# Side-chain replacements in a minibinder against Staphylococcus aureus DNA polymerase III subunit alpha

The target is DNA polymerase III subunit alpha from Staphylococcus aureus.

Target sequence: MTEQQKFKVLADQIKISNQLDAEILNSGELTRIDVSNKNRTWEFHITLPQFLAHEDYLLFIHAIEQEFKDIANVTCRFTVTNGTNQDEHAIKYFGHCIDQTALSPKVKGQLKQKKLIMSGKVLKVMVSNDIERNHFDKACNGSLIKAFRNCGFDIDKIIFEQMIMIKNKT

Starting binder sequence: SRTYRFRVERGGRTYVFTIRVEETDDRIRLTASGANAAPALEYLIMLYRKNNGEDFDSLADVVRRLLEQ

Predicted complex (target, then binder):
């Protein structure tokens, strides 16, 4: 006999006033835990039916980090099964994803000011010139892709693309 | 990899959970399987917190001790 009773230990760590996000989180599922004793790091793998609003995503991961702070450094990795509107969420998650890279704070600040355009599974980051494009692409493309995928985004690649400015002067 | 089972009695019922443990280099991966897979890892966290409280050594070590007894 199997009686499934959901245990929502993680969801119960936070009160979210947004009813849609509360339901999304309550429908979540902890599917895997990766444990590293060397660093006292636990990695929670969580499946959600939809993206949380970015503000509620931040509240959740911070609450989990605080709940376990005396035991382990807990990080969360997300899979989102219905990501039909991920392009809208990607823009709002951009700053957080940049913060997960190893870039210096100054470079992170510069990157956060760039325009992000998502088309299908391709993220385009609009930059000012070729030097900047090569710099960001070399310095953070792989880590930025990983940061977005860790939030549950289904992307194939990130392109740093020079913004073409046509200026008419008389 | 190894599979461990543990039992929990709650509300007059006995639940059996199955946890797969996969070891790589210095990381241990816990995944749930079987009929009770959906709640298993969250319930393990609840048991760990209730039974150990202040144990910082390893969740994986607690799982091994609980499941092998």
């Amino acid at each position: 006999m199997t009686e499934q009773q959901k245990f929502k230990v993680l969801a119960d760590q936070i009160k979210i006033s947004n009813q849609l996000d509360a339901e999304i989180l309550n429908s979540g599922e902890l599917t895997r835990i990766d444990v590293s004793n060397k660093n006292r790091t636990w990695e929670f793998h969580i499946t959600l039916p939809q993206f949380l609003a970015h503000e509620d995503y931040l509240l959740f991961i911070h609450a989990i980090e605080q709940e376990f702070k005396d035991i382990a450094n807990v990080t969360c990795r997300f899979t989102v099964t219905n990501g039909t509107n991920q392009d809208e969420h990607a823009i709002k998650y951009f700053g957080h994803c940049i913060d997960q890279t190893a870039l210096s704070p100054k470079v992170k600040g510069q990157l956060k000011q760039k325009k992000l355009i998502m088309s299908g599974k391709v993220l385009k980051v609009m930059v000012s010139n070729d030097i900047e494009r090569n710099h960001f692409d070399k310095a953070c493309n792989g880590s930025l892709i990983k940061a977005f995928r860790n939030c549950g985004f289904d992307i194939d690649k990130i392109i740093f693309e020079q913004m073409i400015m046509i200026k008419n002067k008389t | 990899s190894r599979t461990y089972r543990f039992r929990v009695e709650r509300g007059g019922r006995t639940y059996v959970f199955t946890i797969r443990v996969e070891e790589t280099d210095d990381r241990i991966r816990l995944t749930a399987s079987g009929a009770n897979a959906a709640p298993a890892l969250e319930y393990l966290i609840m048991l760990y917190r209730k039974n150990n409280g202040e144990d910082f050594d390893s969740l994986a070590d607690v799982v091994r001790r609980l499941l092998e007894q």

All structures and outcomes here are computed predictions, and none is a laboratory measurement.

## 1. Y43D + D57E

In the starting design, binder Y43 lies in the first helix against target F7, and loop residue D57 grazes target N37 and R40. With both replaced, predicted affinity falls sharply, and the mutant has no reliable placement on the target. A carboxylate is probably a poor substitute for a ring beside phenylalanine, although D57E may also contribute. The starting design remains the best so far.

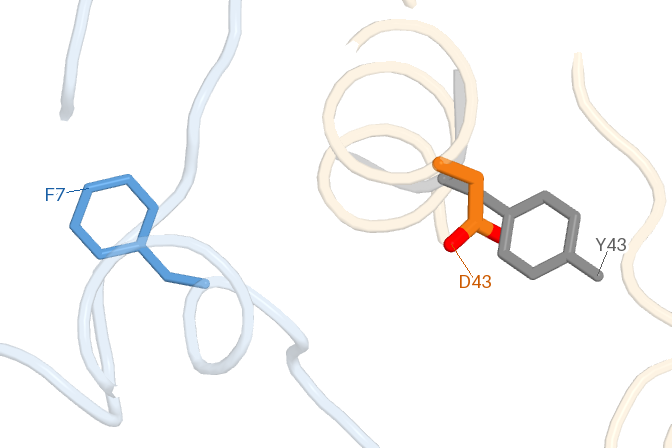
Y43D beside target F7, with the old side chain in gray, the new one in orange and target residues in blue. Each close-up shows one of several predicted models, with close polar atoms joined by dashes; the text follows the consensus of the predictions, so the two can differ.

## 2. D26L + N36H

Both positions lie in binder loops, where D26 forms a salt bridge with target K38 and N36 makes no lasting target contact. The modelled interaction gets much weaker, and the binding mode becomes uncertain. Leucine cannot pair with the lysine's charge, which may be part of the cost, but its effect cannot be separated from that of the histidine. Neither replacement is kept.

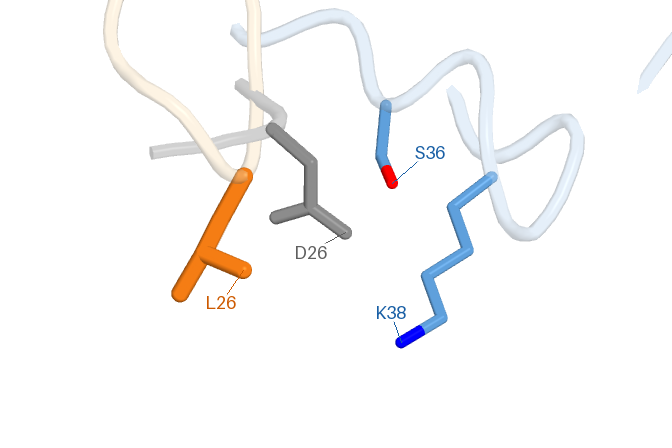
D26L with target S36 and K38.

## 3. R10Y + I28A

Binder R10, in the first strand, rests against target F7. I28, in the third strand, hydrogen-bonds to target V35, backbone to backbone. The pair is predicted to be beneficial, and this mutant becomes the best design so far.

Y10 now lies against target V9, and A28 preserves the bond to V35. Binder D26 gains a backbone hydrogen bond with target N37, while binder P39 loses contact with F7. Tyrosine plausibly suits the nonpolar valine, and alanine may let the paired strands settle together along more of their length. Either could account for the gain.

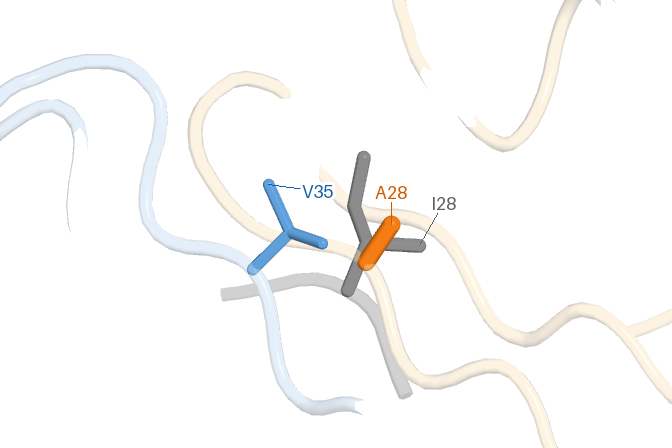
I28A next to target V35.

## 4. R29M + A35L + M46K

Binder R29, in the third strand, forms a salt bridge with target D34 and lies against target R32 despite their like charges. Loop residue A35 skims target Q5, and M46 in the first helix contacts target Q13. Predicted affinity falls steeply, and no dependable complex emerges. Methionine removes the repulsion from R32 but also the attraction to D34, possibly an unfavorable exchange, though the other replacements obscure its role. All three are discarded.

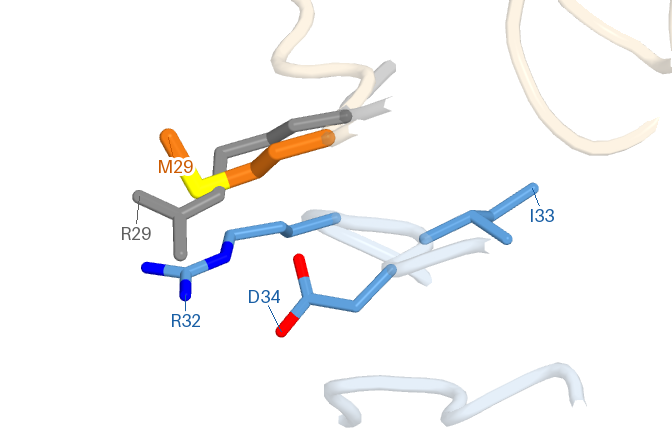
R29M with target R32, I33 and D34.

## 5. L30F + A35N

Binder L30 pairs its backbone with target I33 in the middle of the third strand, while A35 has only marginal contact with target Q5. The combination is predicted to be strongly deleterious and is not kept.

F30 retains the backbone bond and reaches target V35, whereas N35 finds no stable partner. The binder shifts: its E42 loses both packing and a hydrogen bond with target L10, and its L59 leaves target W42. The larger ring may gain local contact at the expense of the overall fit.

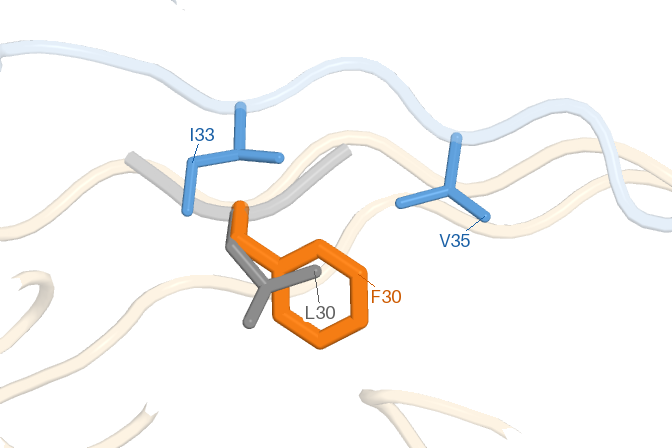
L30F with target I33 and V35.

## 6. A28I + L30I + A32V

Binder A28, L30 and A32 form backbone hydrogen bonds with target V35, I33 and T31, respectively. With these replacements the modelled interaction gets far weaker, and the binder cannot be placed with confidence. Beta-branched residues usually favor strands, but here their shape may crowd the packing beside the paired backbones. The starting design accommodates I28, so that reversion alone is unlikely to explain the failure to dock. The best design so far is unchanged.

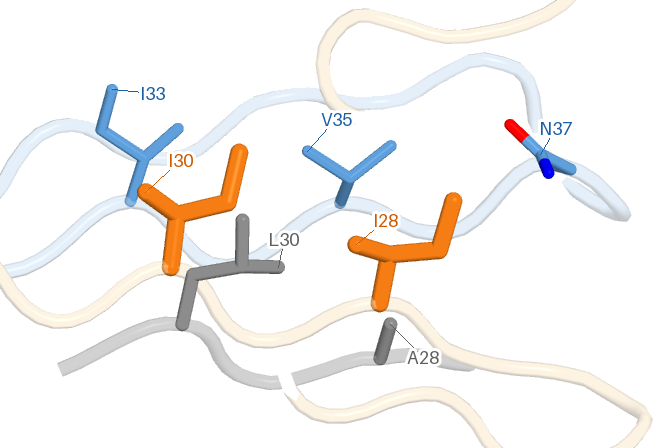
L30I and A28I with target I33, V35 and N37.

## 7. D26S + A35Q + E42W

Binder D26 bonds to the backbone of target N37 and touches K38, and A35 brushes target Q5. E42, in the first helix, contacts target F7, V9, L10 and L30 and hydrogen-bonds to the backbone of V9 and L10. Predicted affinity falls by a wide margin, and the mutant is dropped.

In a shifted pose, S26 keeps the N37 bond but loses K38, and Q35 has no steady contact. W42 lies against target L10, L30 and F44 without the former hydrogen bonds. This suggests that hydrophobic bulk does not make up for a polar link to the target backbone.

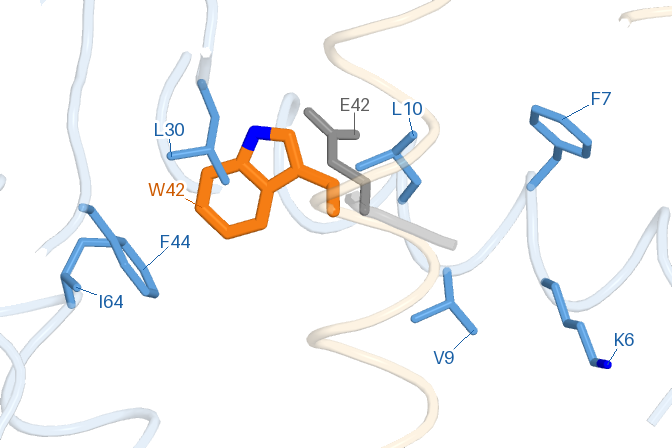
E42W among target K6, F7, V9, L10, L30, F44 and I64.

## 8. I45L + M46K + R49K

These positions all lie in the binder's first helix. I45 contacts target I33, F44 and F68, and M46 contacts target Q13. R49 hydrogen-bonds to Q13, touches E67, F68 and I71, and forms a salt bridge with E67. The modelled interaction gets much weaker, so the set is not adopted.

L45 loses F68, and K46 scarcely reaches Q13. K49 keeps the salt bridge and F68 but gives up Q13 and I71. Packing seems to thin along the helix, though no single replacement can be blamed.

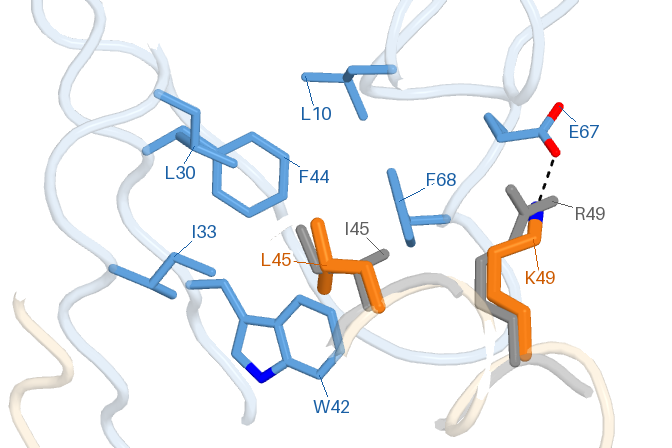
I45L and R49K with target L10, L30, I33, W42, F44, E67 and F68.

## 9. A38D + P39I

Binder A38, in the loop before the first helix, touches target E29, and P39 at the start of that helix touches target Q5. The pair is predicted to be highly deleterious, with no well-defined binding mode. Aspartate would bring a negative charge close to E29, and losing proline may loosen the start of the helix. Both original residues stay.

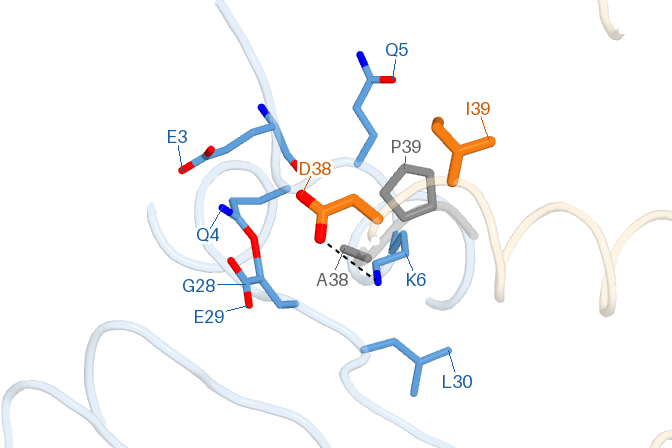
A38D and P39I near target E3, Q4, Q5, K6, G28, E29 and L30.

## 10. L30N + A38F + L59I

Binder L30 pairs with the backbone of target I33, A38 meets target E29, and L59 in the second helix rests against target I33 and W42. Predicted affinity falls greatly, and the mutant's position is unresolved. Asparagine would put a polar group in nonpolar surroundings, phenylalanine may be too large beside E29, and isoleucine reshapes a hydrophobic contact. Any of these could matter, and none is retained.

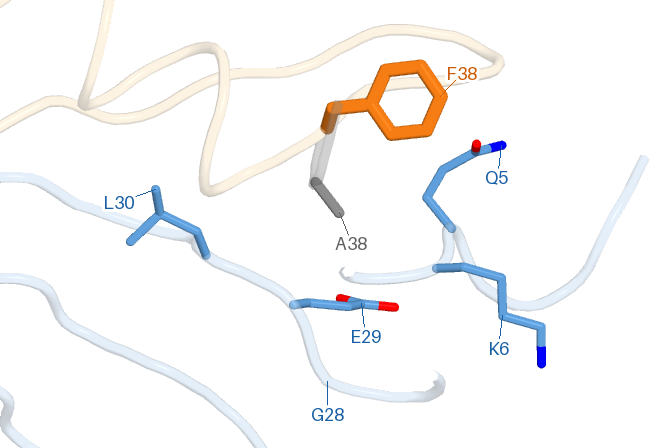
A38F, with the mutant laid onto the earlier design's pose, near target Q5, K6, G28, E29 and L30.

## 11. M46S + R49H

Binder M46 contacts target Q13, while R49 links Q13 to the target patch formed by E67, F68 and I71. The modelled interaction gets considerably weaker, and no convincing pose is found. Both new side chains are shorter, and histidine is mostly uncharged at neutral pH, so the helix probably loses reach as well as its salt bridge to E67. The mutant is set aside.

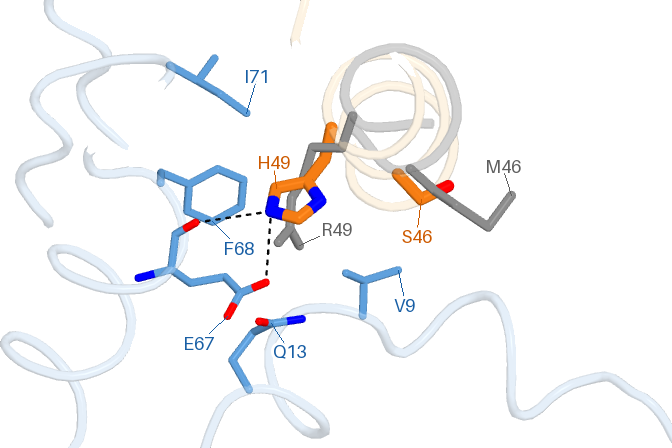
R49H and M46S with target V9, Q13, E67, F68 and I71.

## 12. A28L + A35F + P39D

Binder A28 pairs with the backbone of target V35, and A35 and P39 both touch target Q5, the alanine only lightly. A large fall in predicted affinity follows, with no trustworthy placement of the binder. Enlarging both alanines while removing the proline may disturb the strand and the entry to the helix together, but there are no dependable contacts to confirm this. The best design so far stands.

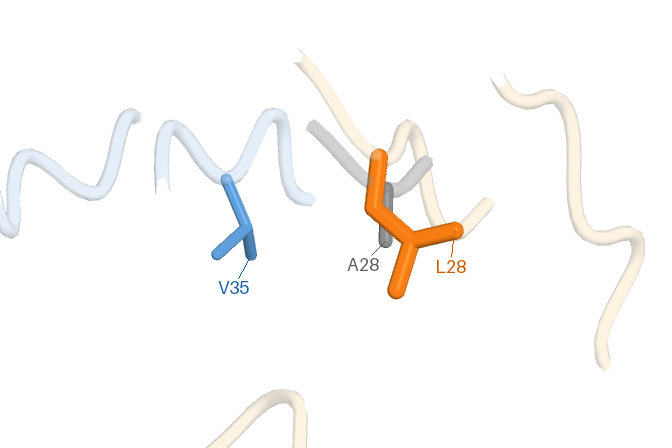
A28L next to target V35.

## 13. A35L + A37R

In the binder loop leading to the first helix, A35 grazes target Q5 and A37 grazes target L30. These replacements are predicted to be deleterious and are not carried forward.

L35 makes no steady contact, and R37 only just reaches target E29, without forming a salt bridge. Binder E42 also loses its hydrogen bond to the backbone of target L10. The larger loop residues appear to add little while unsettling the adjacent helix.

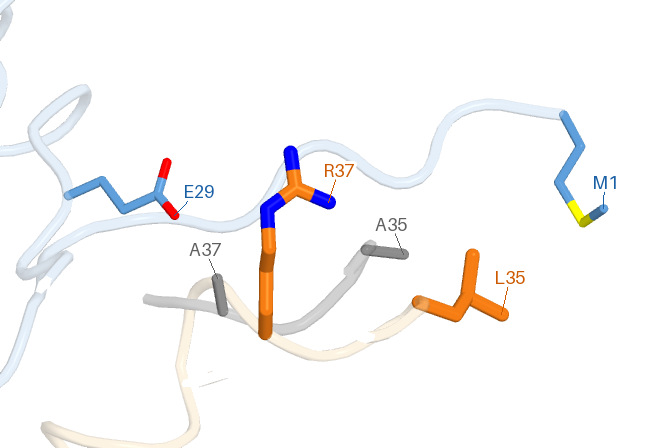
A37R and A35L with target M1 and E29.

## 14. L30F + A32H + L41Q

Binder L30 and A32 pair with the backbone of target I33 and T31. L41, in the first helix, lies across the target strand from L30 through I33. The modelled interaction gets far weaker, and the complex is poorly defined. Glutamine makes a central packing residue polar, while the new rings may crowd the strand pairing. Their separate effects are unknown, and all three replacements are rejected.

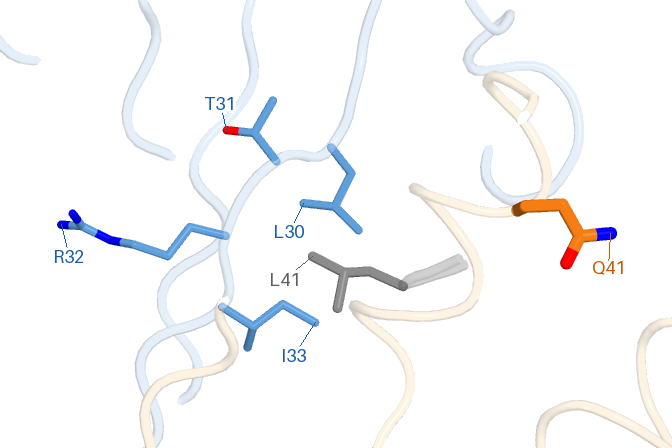
L41Q, with the mutant superimposed on the earlier design's pose, beside target L30, T31, R32 and I33.

## 15. E42S + M46Y + R49K

Binder E42 bonds to the backbone of target V9 and L10 and also touches target F7 and L30. M46 contacts target Q13, and R49 engages target Q13, E67, F68 and I71. Predicted affinity rises, making this mutant the best design so far, with R10Y and I28A still in place.

S42 hydrogen-bonds to the backbone of target K6 and touches V9. Y46 lies against Q13, and K49 keeps F68 and the E67 salt bridge. Elsewhere, binder R13, Y15 and A38 gain contacts with target E3, Q4 and K6, respectively. The small serine may let the target's N-terminal segment settle against the binder while still offering a hydrogen bond, although no replacement is tested alone. R49K also appears in mutant 8, so lysine is evidently acceptable in some combinations without necessarily helping.

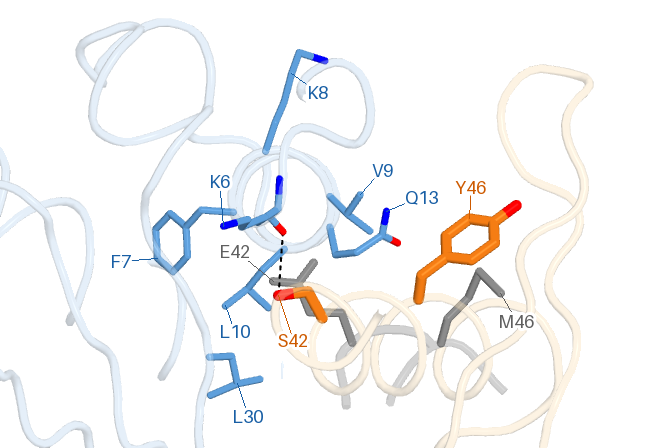
E42S and M46Y with target K6, F7, K8, V9, L10, Q13 and L30.

## 16. Y43L + S58T

Binder Y43 now rests against target V9, and loop residue S58 hydrogen-bonds to target N37. The modelled interaction gets weaker with this pair, which is not kept.

L43 still touches V9, while T58 contacts target V35 and N37 without the hydrogen bond. Binder R13 and Y15 lose their packing with target E3 and Q4, and S42 loses its bond to K6. The tyrosine ring may help support the target's N-terminal segment in a way that neither leucine nor aspartate does, though the lost N37 bond could also matter.

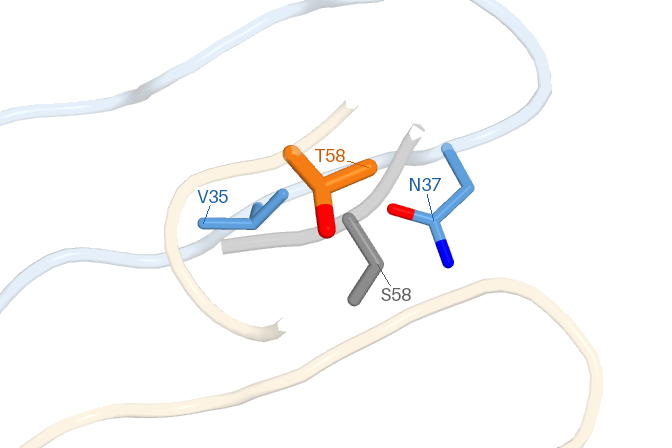
S58T with target V35 and N37.

## 17. A38D + N52P + A60P

Binder A38 touches target K6 and E29, whereas N52 in a loop and A60 in the second helix have no lasting target contacts. The set is predicted to be severely deleterious, leaving the pose undetermined. As in mutant 9, aspartate may be repelled by E29. The prolines could also distort the binder's own fold, particularly within the helix. None of these replacements is adopted.

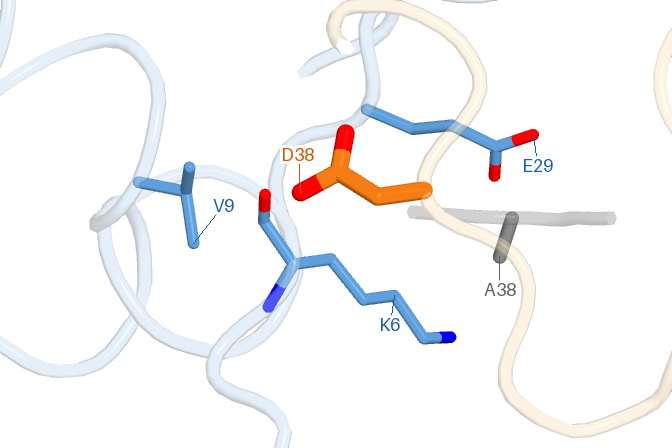
A38D, with the mutant laid onto the earlier design's pose, near target K6, V9 and E29.

## 18. V21I + P39I

Binder V21, in the second strand, makes no steady contact with the target, and P39 lies against target K6. Predicted affinity falls, and the best design so far is retained.

I21 remains without a target partner, and I39 only skims target F7. The pose shifts, separating binder Y15 from target Q4 and Y43 from V9, and breaking the bond from S42 to K6. Every mutant lacking P39 fares worse, suggesting that its rigid ring helps position the helix, although it is never replaced alone.

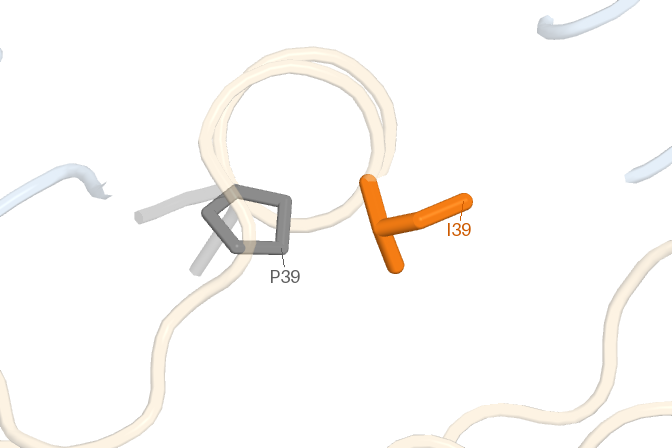
P39I, with the old binder laid onto the new pose and no target residue close enough to be drawn.

## What the predictions favor

The best design overall is mutant 15, which differs from the start by R10Y + I28A + E42S + M46Y + R49K. Its predicted affinity is far higher than that of the starting design, and its interface is modelled with confidence.

Final binder sequence: SRTYRFRVEYGGRTYVFTIRVEETDDRARLTASGANAAPALSYLIYLYKKNNGEDFDSLADVVRRLLEQ

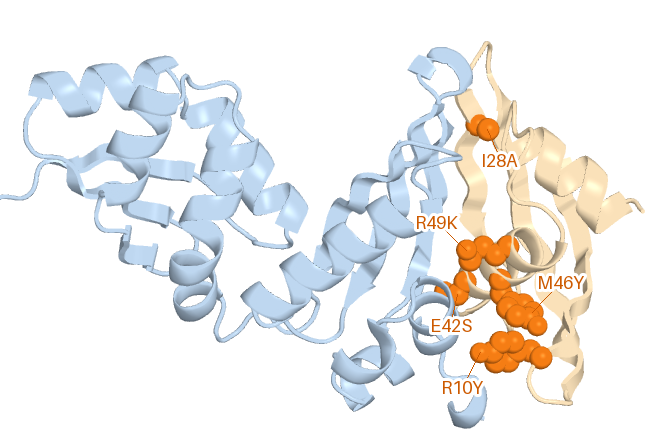
The whole final complex, with the target in pale blue, the binder in pale orange and the side chains that differ from the start as orange spheres.

The predictions favor a binder strand that pairs with the target's exposed strand, through backbone bonds from binder D26, A28 and L30 to target N37, V35 and I33. Alanine at 28 and leucine at 30 suit this arrangement, and binder R29 supplies a positive charge for target D34. Beside the strand, hydrophobic binder residues L41, I45, Y48 and L59 cover a patch that includes target L10, I33, W42, F44, F68 and I71. At its margins, the favored design has a long cationic side chain at 49 for target E67 and a serine at 58 that bonds to target N37.

Toward the target's N terminus, the predictions favor binder tyrosines at 10, 15, 43 and 46, which meet target Q4, V9, D12 and Q13. Binder R13 pairs with target E3, and a small hydrogen-bonding residue at 42 reaches the backbone of K6, alongside a compact A38 and a rigid P39.

The predictions disfavor combinations that enlarge the binder's loop alanines at 35, 37 and 38, put negative charge near target E29, crowd the paired strand, make the hydrophobic contacts polar, remove P39 or insert proline into the second helix. Because every mutant carries several replacements, these preferences are firmer for the combinations than for any single residue.